# Antibody Fv substitutions against enamine/imine deaminase

Target, enamine/imine deaminase: MKRIIDTDEAPAAVGAYSQATTNDDLLFTAGQIPLTPDGDLLDDEPIDVQAEQALDNLVAVLDEAGATPADILKVTVFLDNIEDFDAMNDTYASYFDDEPPARSAIEVAALPKGVGIEIEAIASLE

Starting Fv: VH: QITLKESGPTLVKPTQTLTLTCTFSGFSLSSTIPGASWIRQPPGKALEWLASIHSSDRKYYNPSLKSRLTVTKDTSKNQVVLTMTNMDPVDTATYYCARLMFRYFQYWGQGTLVTVSS VL: DIQMTQSPSSLSTSVGDRVTITCRASQDISKRLAWYQQKPGKAPKLLIYDASSLTSGVASRFSGSGSGTDFTFTISSLQPEDVATYFCQQGRNYPQTFGQGTKLEIK

The two are predicted to dock like this:
């Protein structure tokens, strides 16, 4: 049975998508961008600041689902410039302990609203 | 694998400025130091968070002490530095630095006791 | 600021006993709670974060549970090396705040 996740602690889903969905076994988040819950876009900030906001949004969505970063199985990181990888990774590492999830990080041609990063996750609820 | 060590004076007179240094080791420094925090513990009392500096260089301070605290990073020396002005005997405590994992303190230094007395 | 209140303030019990310590937040902190162990003269050691996630290398006899405002830390079978003071800490908001501690002793 599909369940919709919706929290005010992350940017509202504006459009034809949900912040996350789950079948109560696996949780799939929407891609999180560096937008604050209050609607401030951080597209002109350094990539490490952008990554921090995207990750905080991800954590907020996980919280609403009753999950934590320790429940994440897979993260996908989309960068507008792969040369930002090291700065992104330094921030990213602070959200996980010694057993981090699987991860892909790739450079894309463009991201929504001109941001430098988008992050999505798949988590286990069991 | 990551280790932290506090260094600085152990005796400070009232009104003086305390400068404490936290040195990180056991990791590769490519572009920045991991997020770090300063926490103190007066003898026999609860822990009190003082300041955090994120890997992004964002800084957060305990509101009750904010006017007295400055936290900075020196990536060339693998160090995080805390400065606390106008020291008073009530500031006598063991001062710890810790590696910040999100909002938690993952790895701690051994601590340094700072005594403030005339 | 979010206030953290621990109970009990001290506890004396026997090796092999189940130990329970509680922590209450003054407001909803979701699962943003950590437990630390501090032995005399030593720095705190992180045992549990996000209410129930056990730090790598920490014995499985330690566990945590709770969400919202009420949290529980449990040692399933007390060992002699578990004599310490235990602190909770909320990680929901800056400033992070700690409970006053629970001193655990063996009879």
């Amino acid at each position: 049975m599909k369940r919709i996740i919706d929290t005010d602690e992350a940017p509202a889903a504006v459009g034809a998508y949900s912040q996350a969905t789950t079948n109560d076994d696996l949780l799939f988040t929407a891609g999180q961008i560096p937008l604050t819950p209050d609607g401030d876009l951080l597209d002109d900030e350094p990539i490490d600041v952008q990554a921090e906001q995207a990750l905080d949004n991800l954590v907020a969505v996980l919280d609403e689902a009753g999950a934590t970063p320790a429940d994440i199985l897979k993260v996908t990181v989309f960068l507008d410039n792969i040369e930002d990888f090291d700065a992104m990774n330094d921030t990213y590492a602070s959200y996980f302990d010694d057993e981090p999830p699987a991860r892909s990080a790739i450079e894309v041609a463009a991201l929504p609203k001109g941001v430098g990063i988008e992050i999505e996750a798949i988590a286990s609820l069991e | 694998q990551i280790t932290l060590k506090e260094s600085g004076p152990t005796l400070v007179k009232p009104t003086q400025t305390l400068t404490l240094t936290c040195t990180f080791s056991g990791f590769s420094l490519s572009s920045t130091i991991p997020g770090a925090s300063w926490i103190r513990q007066p003898p026999g009392k609860a822990l009190e968070w003082l300041a955090s500096i994120h890997s992004s260089d964002r800084k957060y301070y305990n509101p009750s002490l904010k006017s007295r605290l400055t936290v900075t990073k020196d990536t060339s020396k693998n160090q995080v530095v805390l400065t606390m002005t106008n020291m008073d005997p009530v500031d006598t405590a063991t001062y710890y630095c810790a590696r910040l994992m999100f909002r938690y303190f993952q790895y701690w230094g051994q601590g340094t006791l700072v005594t403030v007395s005339s | 600021d979010i206030q953290m209140t621990q109970s009990p303030s001290s506890l004396s019990t026997s090796v092999g006993d189940r130990v329970t310590i509680t922590c209450r937040a003054s407001q909803d902190i979701s699962k943003r709670l950590a437990w630390y162990q501090q032995k005399p003269g030593k720095a705190p050691k992180l045992l549990i974060y996000d209410a129930s996630s056990l730090t790598s290398g920490v014995a499985s006899r330690f566990s945590g549970s709770g969400s919202g405002t009420d949290f529980t830390f449990t040692i399933s079978s007390l060992q002699p090396e578990d004599v310490a003071t235990y602190f909770c800490q909320q990680g929901r908001n800056y400033p992070q705040t700690f409970g006053q501690g629970t001193k655990l002793e063996i009879k």

The site is an acidic surface of helices and loops. The heavy chain meets target Glu52, Asp90 and a hydrophobic patch around Val59 and Tyr95, while the light chain reaches target Asp63, Thr68 and Asp97. Every structure and outcome here reflects a prediction model's view of the interface rather than a laboratory measurement. Numbering is sequential along each chain.

## Heavy-chain Thr32 to Leu and His54 to Phe

Thr32 rests against target Asp90, and His54 hydrogen-bonds to target Glu52. Replacing both is expected to reduce affinity sharply. The mutant cannot be placed reliably, possibly because phenylalanine offers Glu52 no hydrogen bond.

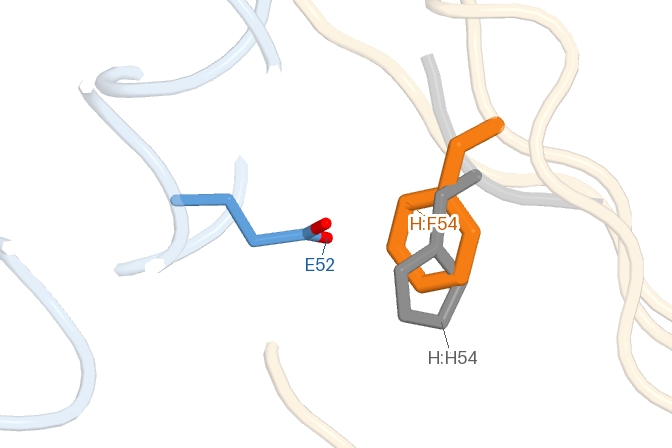
Heavy-chain His54 to Phe near target Glu52, overlaid on the earlier pose, with the old side chain gray, the new orange and target residues blue. Each close-up shows one of several predicted models, with close polar atoms joined by dashes; some don't hold up in repeat predictions, and the text doesn't count them.

## Heavy-chain His54 to Trp and light-chain Ser30 to Arg

His54 bonds to target Glu52, whereas Ser30 only grazes target Asp63. This pair is predicted to be very harmful, so the starting Fv remains the current lead. No dependable binding mode emerges; tryptophan may be too bulky beside Glu52.

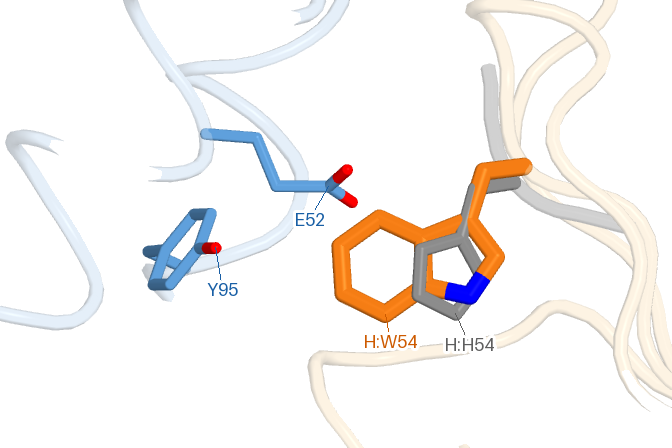
Heavy-chain His54 to Trp, overlaid on the earlier pose, with target Glu52 and Tyr95.

## Light-chain Ser30 to Asn and Thr55 to Lys

Ser30 brushes target Asp63, and Thr55 has no steady partner. The substitutions are expected to enhance affinity, and this mutant becomes the current lead.

Asn30 packs against Asp63, and Lys55 forms a salt bridge with target Asp97. That aspartate also gains hydrogen bonds from heavy-chain Gln106 and the light-chain Ser56 backbone, while losing its bond to light-chain Tyr49. Positive charge beside an acidic loop probably helps, although either substitution could contribute.

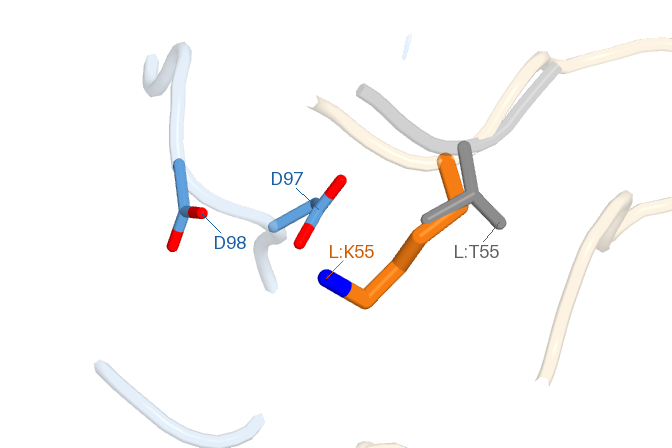
Light-chain Thr55 to Lys, with target Asp97 and Asp98.

## Light-chain Tyr49 to Asn and Ser56 to Arg

Framework Tyr49 lies against target Asp97; Ser56 bonds to it through the backbone and touches target Asp98. A large loss of affinity is predicted. Asn49 hardly reaches Asp97, and Arg56 keeps only the Asp98 contact, suggesting that added charge cannot replace a close fit.

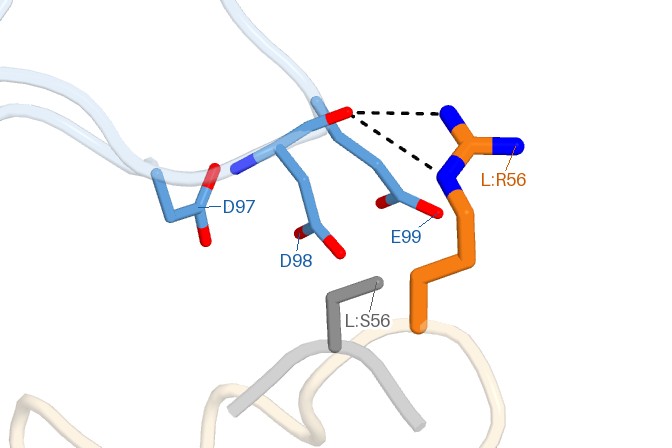
Light-chain Ser56 to Arg, with target Asp97, Asp98 and Glu99.

## Heavy-chain Ser31 to Tyr and Phe102 to Gln

Ser31 hydrogen-bonds to target Asp90. Phe102, in CDR-H3, covers target Val59 and Tyr95 and shares a backbone hydrogen bond with target Ser94. The pair is predicted to be harmful. Tyr31 bonds to Asp90 through its backbone. Gln102 retains the Ser94 bond and adds one to the Tyr95 backbone, but trades Val59 for target Pro69, probably sacrificing hydrophobic packing.

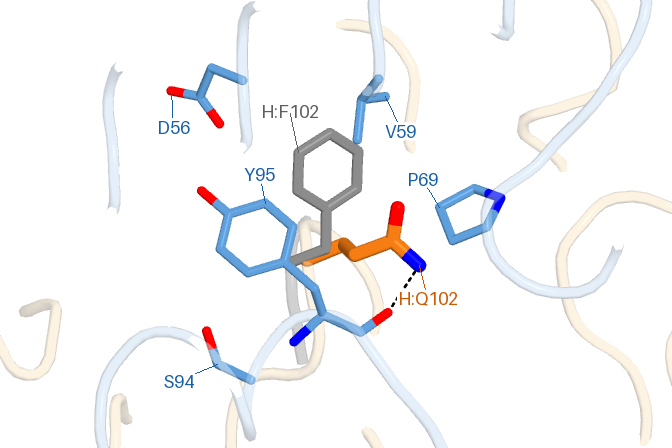
Heavy-chain Phe102 to Gln, with target Val59, Pro69, Ser94 and Tyr95.

## Heavy-chain Phe102 to Gln and Tyr107 to Thr

Phe102 sits on target Val59 and Tyr95, while Tyr107 skims target Asp98. These substitutions are expected to reduce affinity greatly. Gln102 again leaves Val59, Thr107 has no stable contact, and target Asp97 bonds to light-chain Tyr49 instead of heavy-chain Gln106. Removing both rings may unsettle CDR-H3.

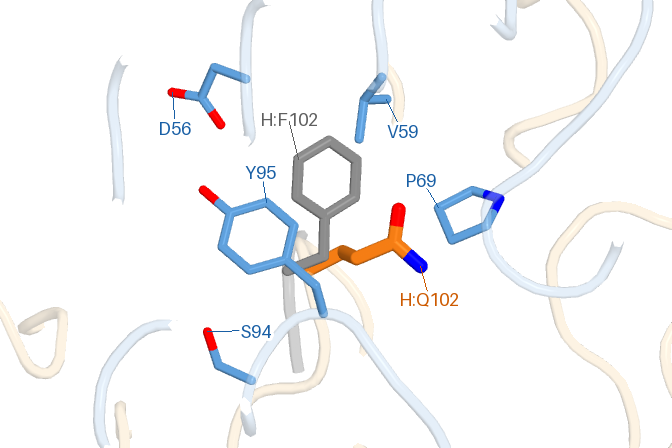
Heavy-chain Phe102 to Gln among target Asp56, Val59, Pro69, Ser94 and Tyr95.

## Heavy-chain Gln106 to Asp and light-chain Arg32 to Leu

Gln106 hydrogen-bonds to target Asp97, and Arg32 forms a salt bridge with target Asp63. Predicted affinity falls. Asp106 disengages, Leu32 rests on target Thr68, and light-chain Lys55 loses its salt bridge. Heavy-chain Arg58 gains bonds to target Gln53 and Asp56, but a more negative Fv likely suits this acidic site less well.

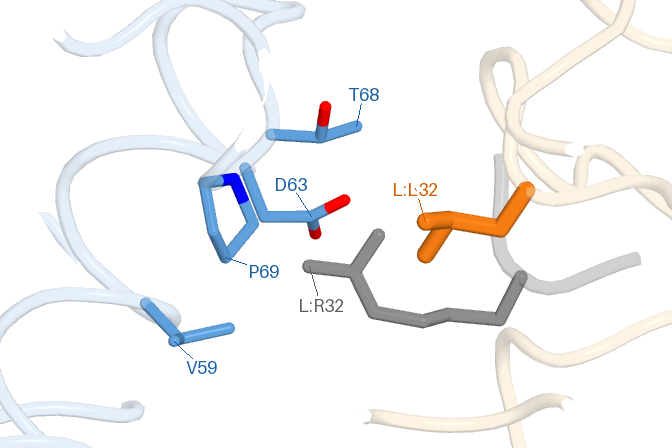
Light-chain Arg32 to Leu, with target Val59, Asp63, Thr68 and Pro69.

## Heavy-chain Met101 to Thr and light-chain Arg92 to Asn

Met101 lies against target Phe96 and Asp97, and Arg92 pairs with target Asp63. The change is predicted to be very harmful. The Fv finds no convincing position, perhaps because the shorter side chains give up both packing and a salt bridge.

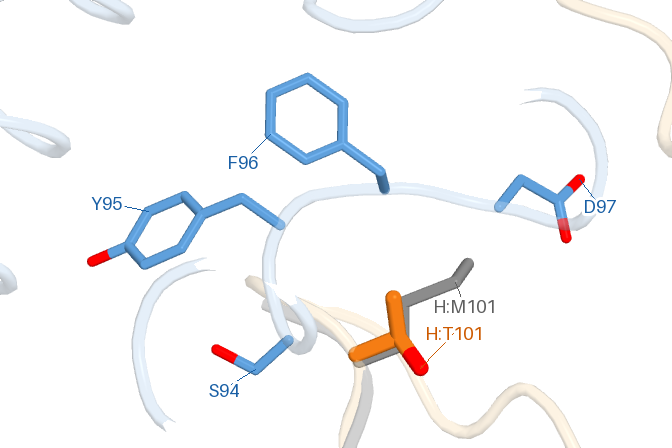
Heavy-chain Met101 to Thr, with target Ser94 through Asp97.

## Heavy-chain His54 to Tyr and Arg58 to Lys

Both original CDR-H2 residues hold target Glu52, by hydrogen bond and salt bridge respectively. Much weaker binding is expected, and the mutant's placement is uncertain. Since lysine preserves the charge, the geometry around Glu52 may be what matters.

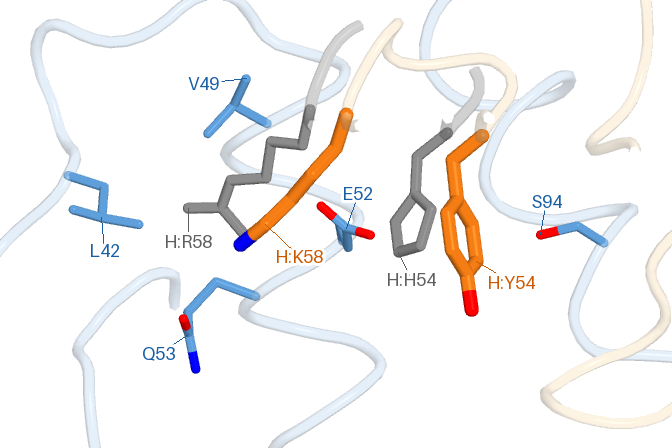
Heavy-chain His54 to Tyr and Arg58 to Lys, with target Val49, Glu52 and Gln53.

## Heavy-chain Ser55 to Tyr and Leu100 to Asn

Ser55 hydrogen-bonds to target Thr91, and Leu100 lightly contacts target Ser94. The substitutions are expected to reduce affinity substantially. Tyr55 spreads over target Asp48, Asp90 and Thr91 and bonds to Asp90, yet heavy-chain Thr32 and Gln106 lose hydrogen bonds. The ring may displace its neighbors, or Asn100 may disturb CDR-H3.

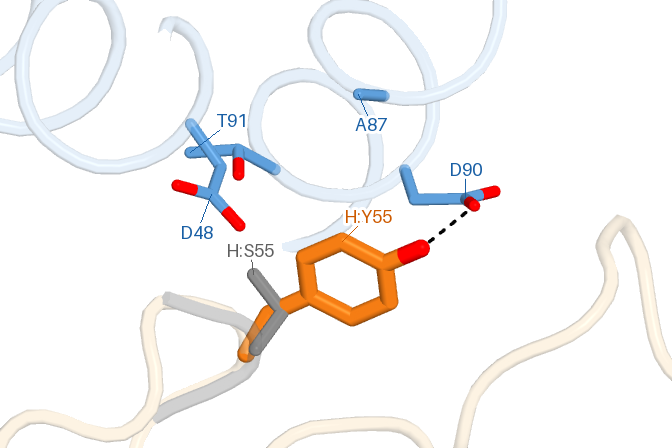
Heavy-chain Ser55 to Tyr, with target Asp48, Ala87, Asp90 and Thr91.

## Heavy-chain Ser55 to Arg and Arg99 to Lys

Ser55 bonds to target Thr91, while Arg99 just reaches target Ala93. This combination is predicted to be strongly harmful. Arg55 forms salt bridges with target Asp48 and Asp90, Lys99 lacks a steady contact, and heavy-chain Thr32 loses its backbone bond to Asp90. These contacts do not explain so large a decline.

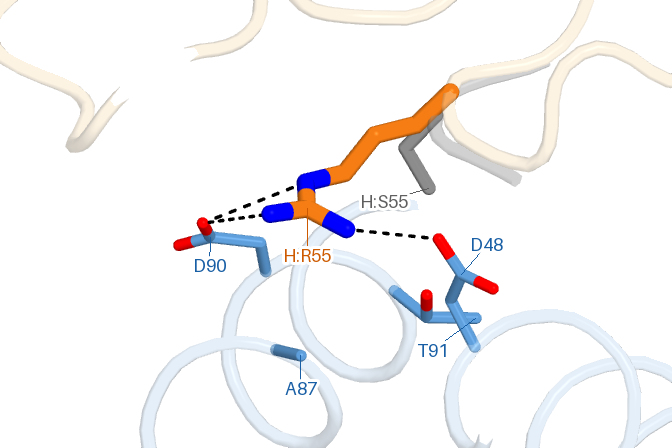
Heavy-chain Ser55 to Arg, with target Asp48, Ala87, Asp90 and Thr91.

## Light-chain Tyr49 to Lys and Lys55 to Asn

Tyr49 and Lys55 share target Asp97, through packing and a salt bridge respectively. Affinity is expected to drop steeply. Lys49 takes over the bridge, but Asn55 scarcely touches Asp97, which loses its bonds to heavy-chain Gln106 and light-chain Ser56. The position of the charge appears to matter.

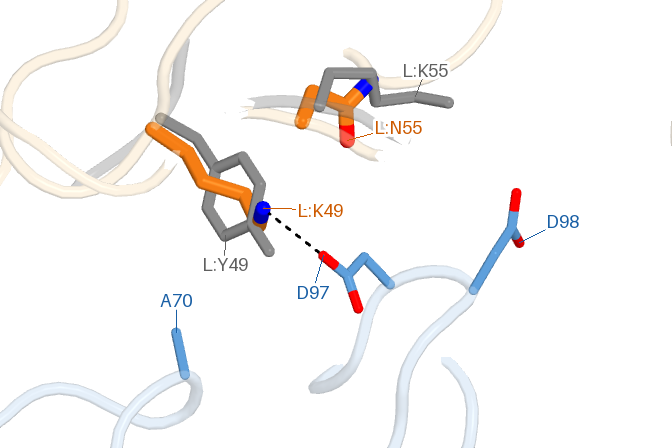
Light-chain Tyr49 to Lys and Lys55 to Asn, with target Ala70, Asp97 and Asp98.

## Heavy-chain His54 to Tyr and Arg99 to Ile

His54 bonds to target Glu52, and Arg99 grazes target Ala93. Severe harm is predicted, with no reliable arrangement of the complex. Every mutant with a larger ring at position 54 fares this way, suggesting a need for histidine, though each carries another substitution.

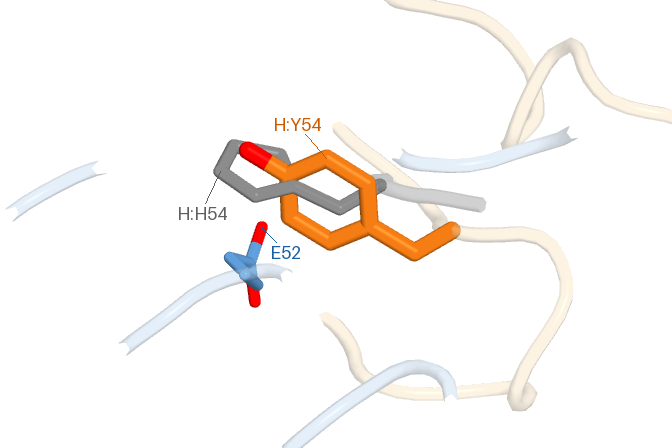
Heavy-chain His54 to Tyr, overlaid on the earlier pose, with target Glu52.

## Heavy-chain Ser55 to Leu and Gln106 to Glu

Ser55 and Gln106 hydrogen-bond to target Thr91 and Asp97, respectively. Replacing them is expected to reduce affinity markedly. The interface is too uncertain to read, but Glu106 may repel Asp97, and leucine may crowd the helix bearing Thr91.

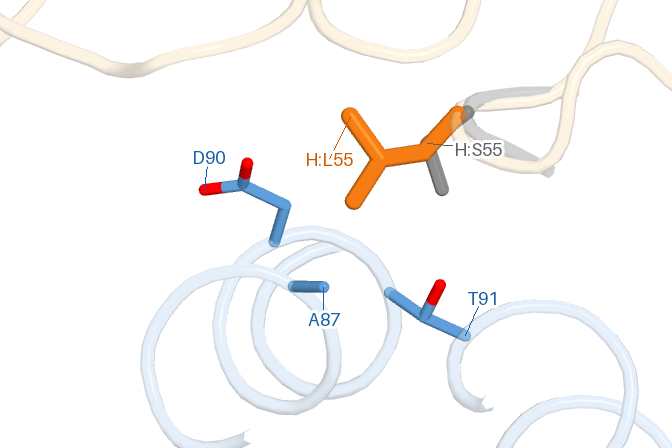
Heavy-chain Ser55 to Leu, overlaid on the earlier pose, with target Ala87, Asp90 and Thr91.

## Heavy-chain Ser55 to Val and light-chain Asn30 to Arg

Ser55 bonds to target Thr91, and Asn30 rests against target Asp63. The pair is predicted to be helpful, making this mutant the current lead.

Val55 packs against target Asp90 and Thr91, although heavy-chain Thr32 loses its backbone bond to Asp90. Arg30 hydrogen-bonds to the Asp63 backbone and forms a salt bridge with target Glu64. Compact valine plausibly fits where larger residues do not, while arginine reaches another carboxylate; their contributions cannot be separated. The tolerance of Arg30 also points to heavy-chain Trp54 as the likelier problem in their earlier pairing.

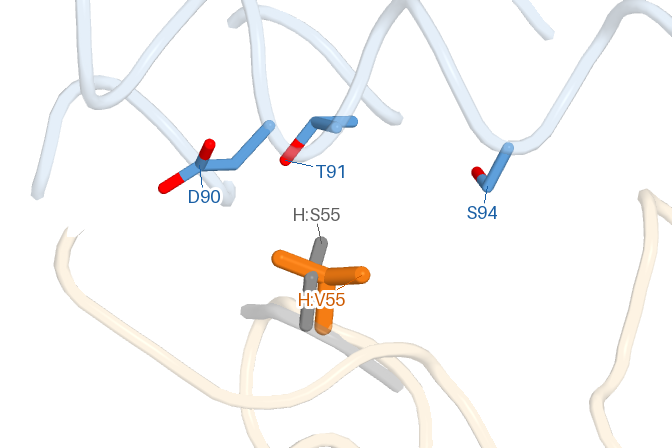
Heavy-chain Ser55 to Val, with target Asp90, Thr91 and Ser94.

## Light-chain Arg32 to Leu and Ser53 to Glu

Arg32 pairs with target Asp63, and Ser53 skims target Thr68 and Ala70. Predicted affinity is far below that of the current lead. Leu32 only brushes Thr68, while Glu53 rests on Ala70 near target Asp71. The lost bridge and charge repulsion probably outweigh new salt bridges from light-chain Arg30 to Asp63 and light-chain Lys31 to Asp71.

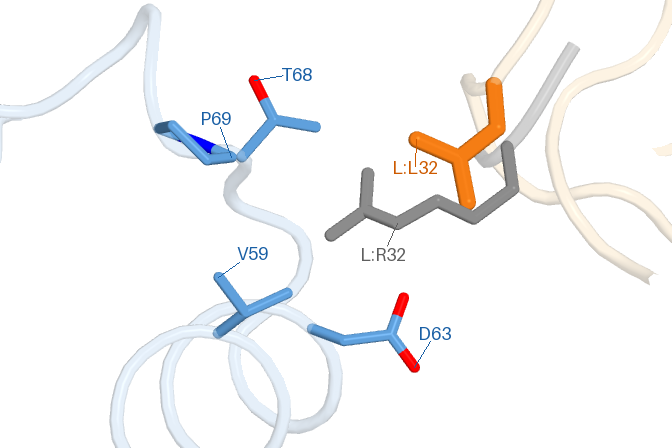
Light-chain Arg32 to Leu among target Val59, Asp63, Thr68 and Pro69.

## Heavy-chain Ser55 to Val with light-chain Ser30 to Arg and Thr55 to Lys

The best design overall carries these substitutions. Its interface is confidently modelled, and it is expected to bind much more strongly than the starting Fv.

Final Fv: VH: QITLKESGPTLVKPTQTLTLTCTFSGFSLSSTIPGASWIRQPPGKALEWLASIHVSDRKYYNPSLKSRLTVTKDTSKNQVVLTMTNMDPVDTATYYCARLMFRYFQYWGQGTLVTVSS VL: DIQMTQSPSSLSTSVGDRVTITCRASQDIRKRLAWYQQKPGKAPKLLIYDASSLKSGVASRFSGSGSGTDFTFTISSLQPEDVATYFCQQGRNYPQTFGQGTKLEIK

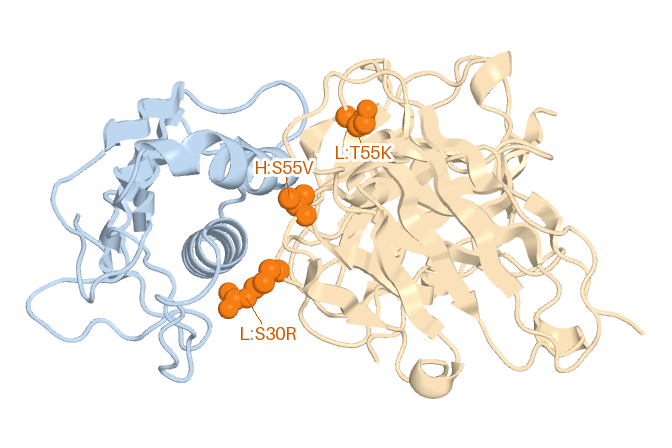
The final complex, with the target pale blue, the Fv pale orange and side chains that differ from the start as orange spheres.

The predictions favor well-placed positive charge on the light chain: arginines at 30, 32 and 92 around target Asp63 and Glu64, and Lys55 beside target Asp97, although that lysine packs without a salt bridge in the final model. Light-chain Tyr49 and Ser56 and heavy-chain Gln106 complete the contacts around Asp97.

On the heavy chain, they favor His54, Ser56 and Arg58 as polar partners for target Glu52, hydrophobic Met101 and Phe102 over target Val59, Tyr95 and Phe96, and a small residue such as valine at 55. Because substitutions come in pairs, individual preferences remain inferences. The changes to avoid appear to be bulky residues at heavy-chain 54 or 55, polar replacements at heavy-chain 101 or 102, loss of the arginines at target Asp63, and acidic side chains near the target's carboxylates.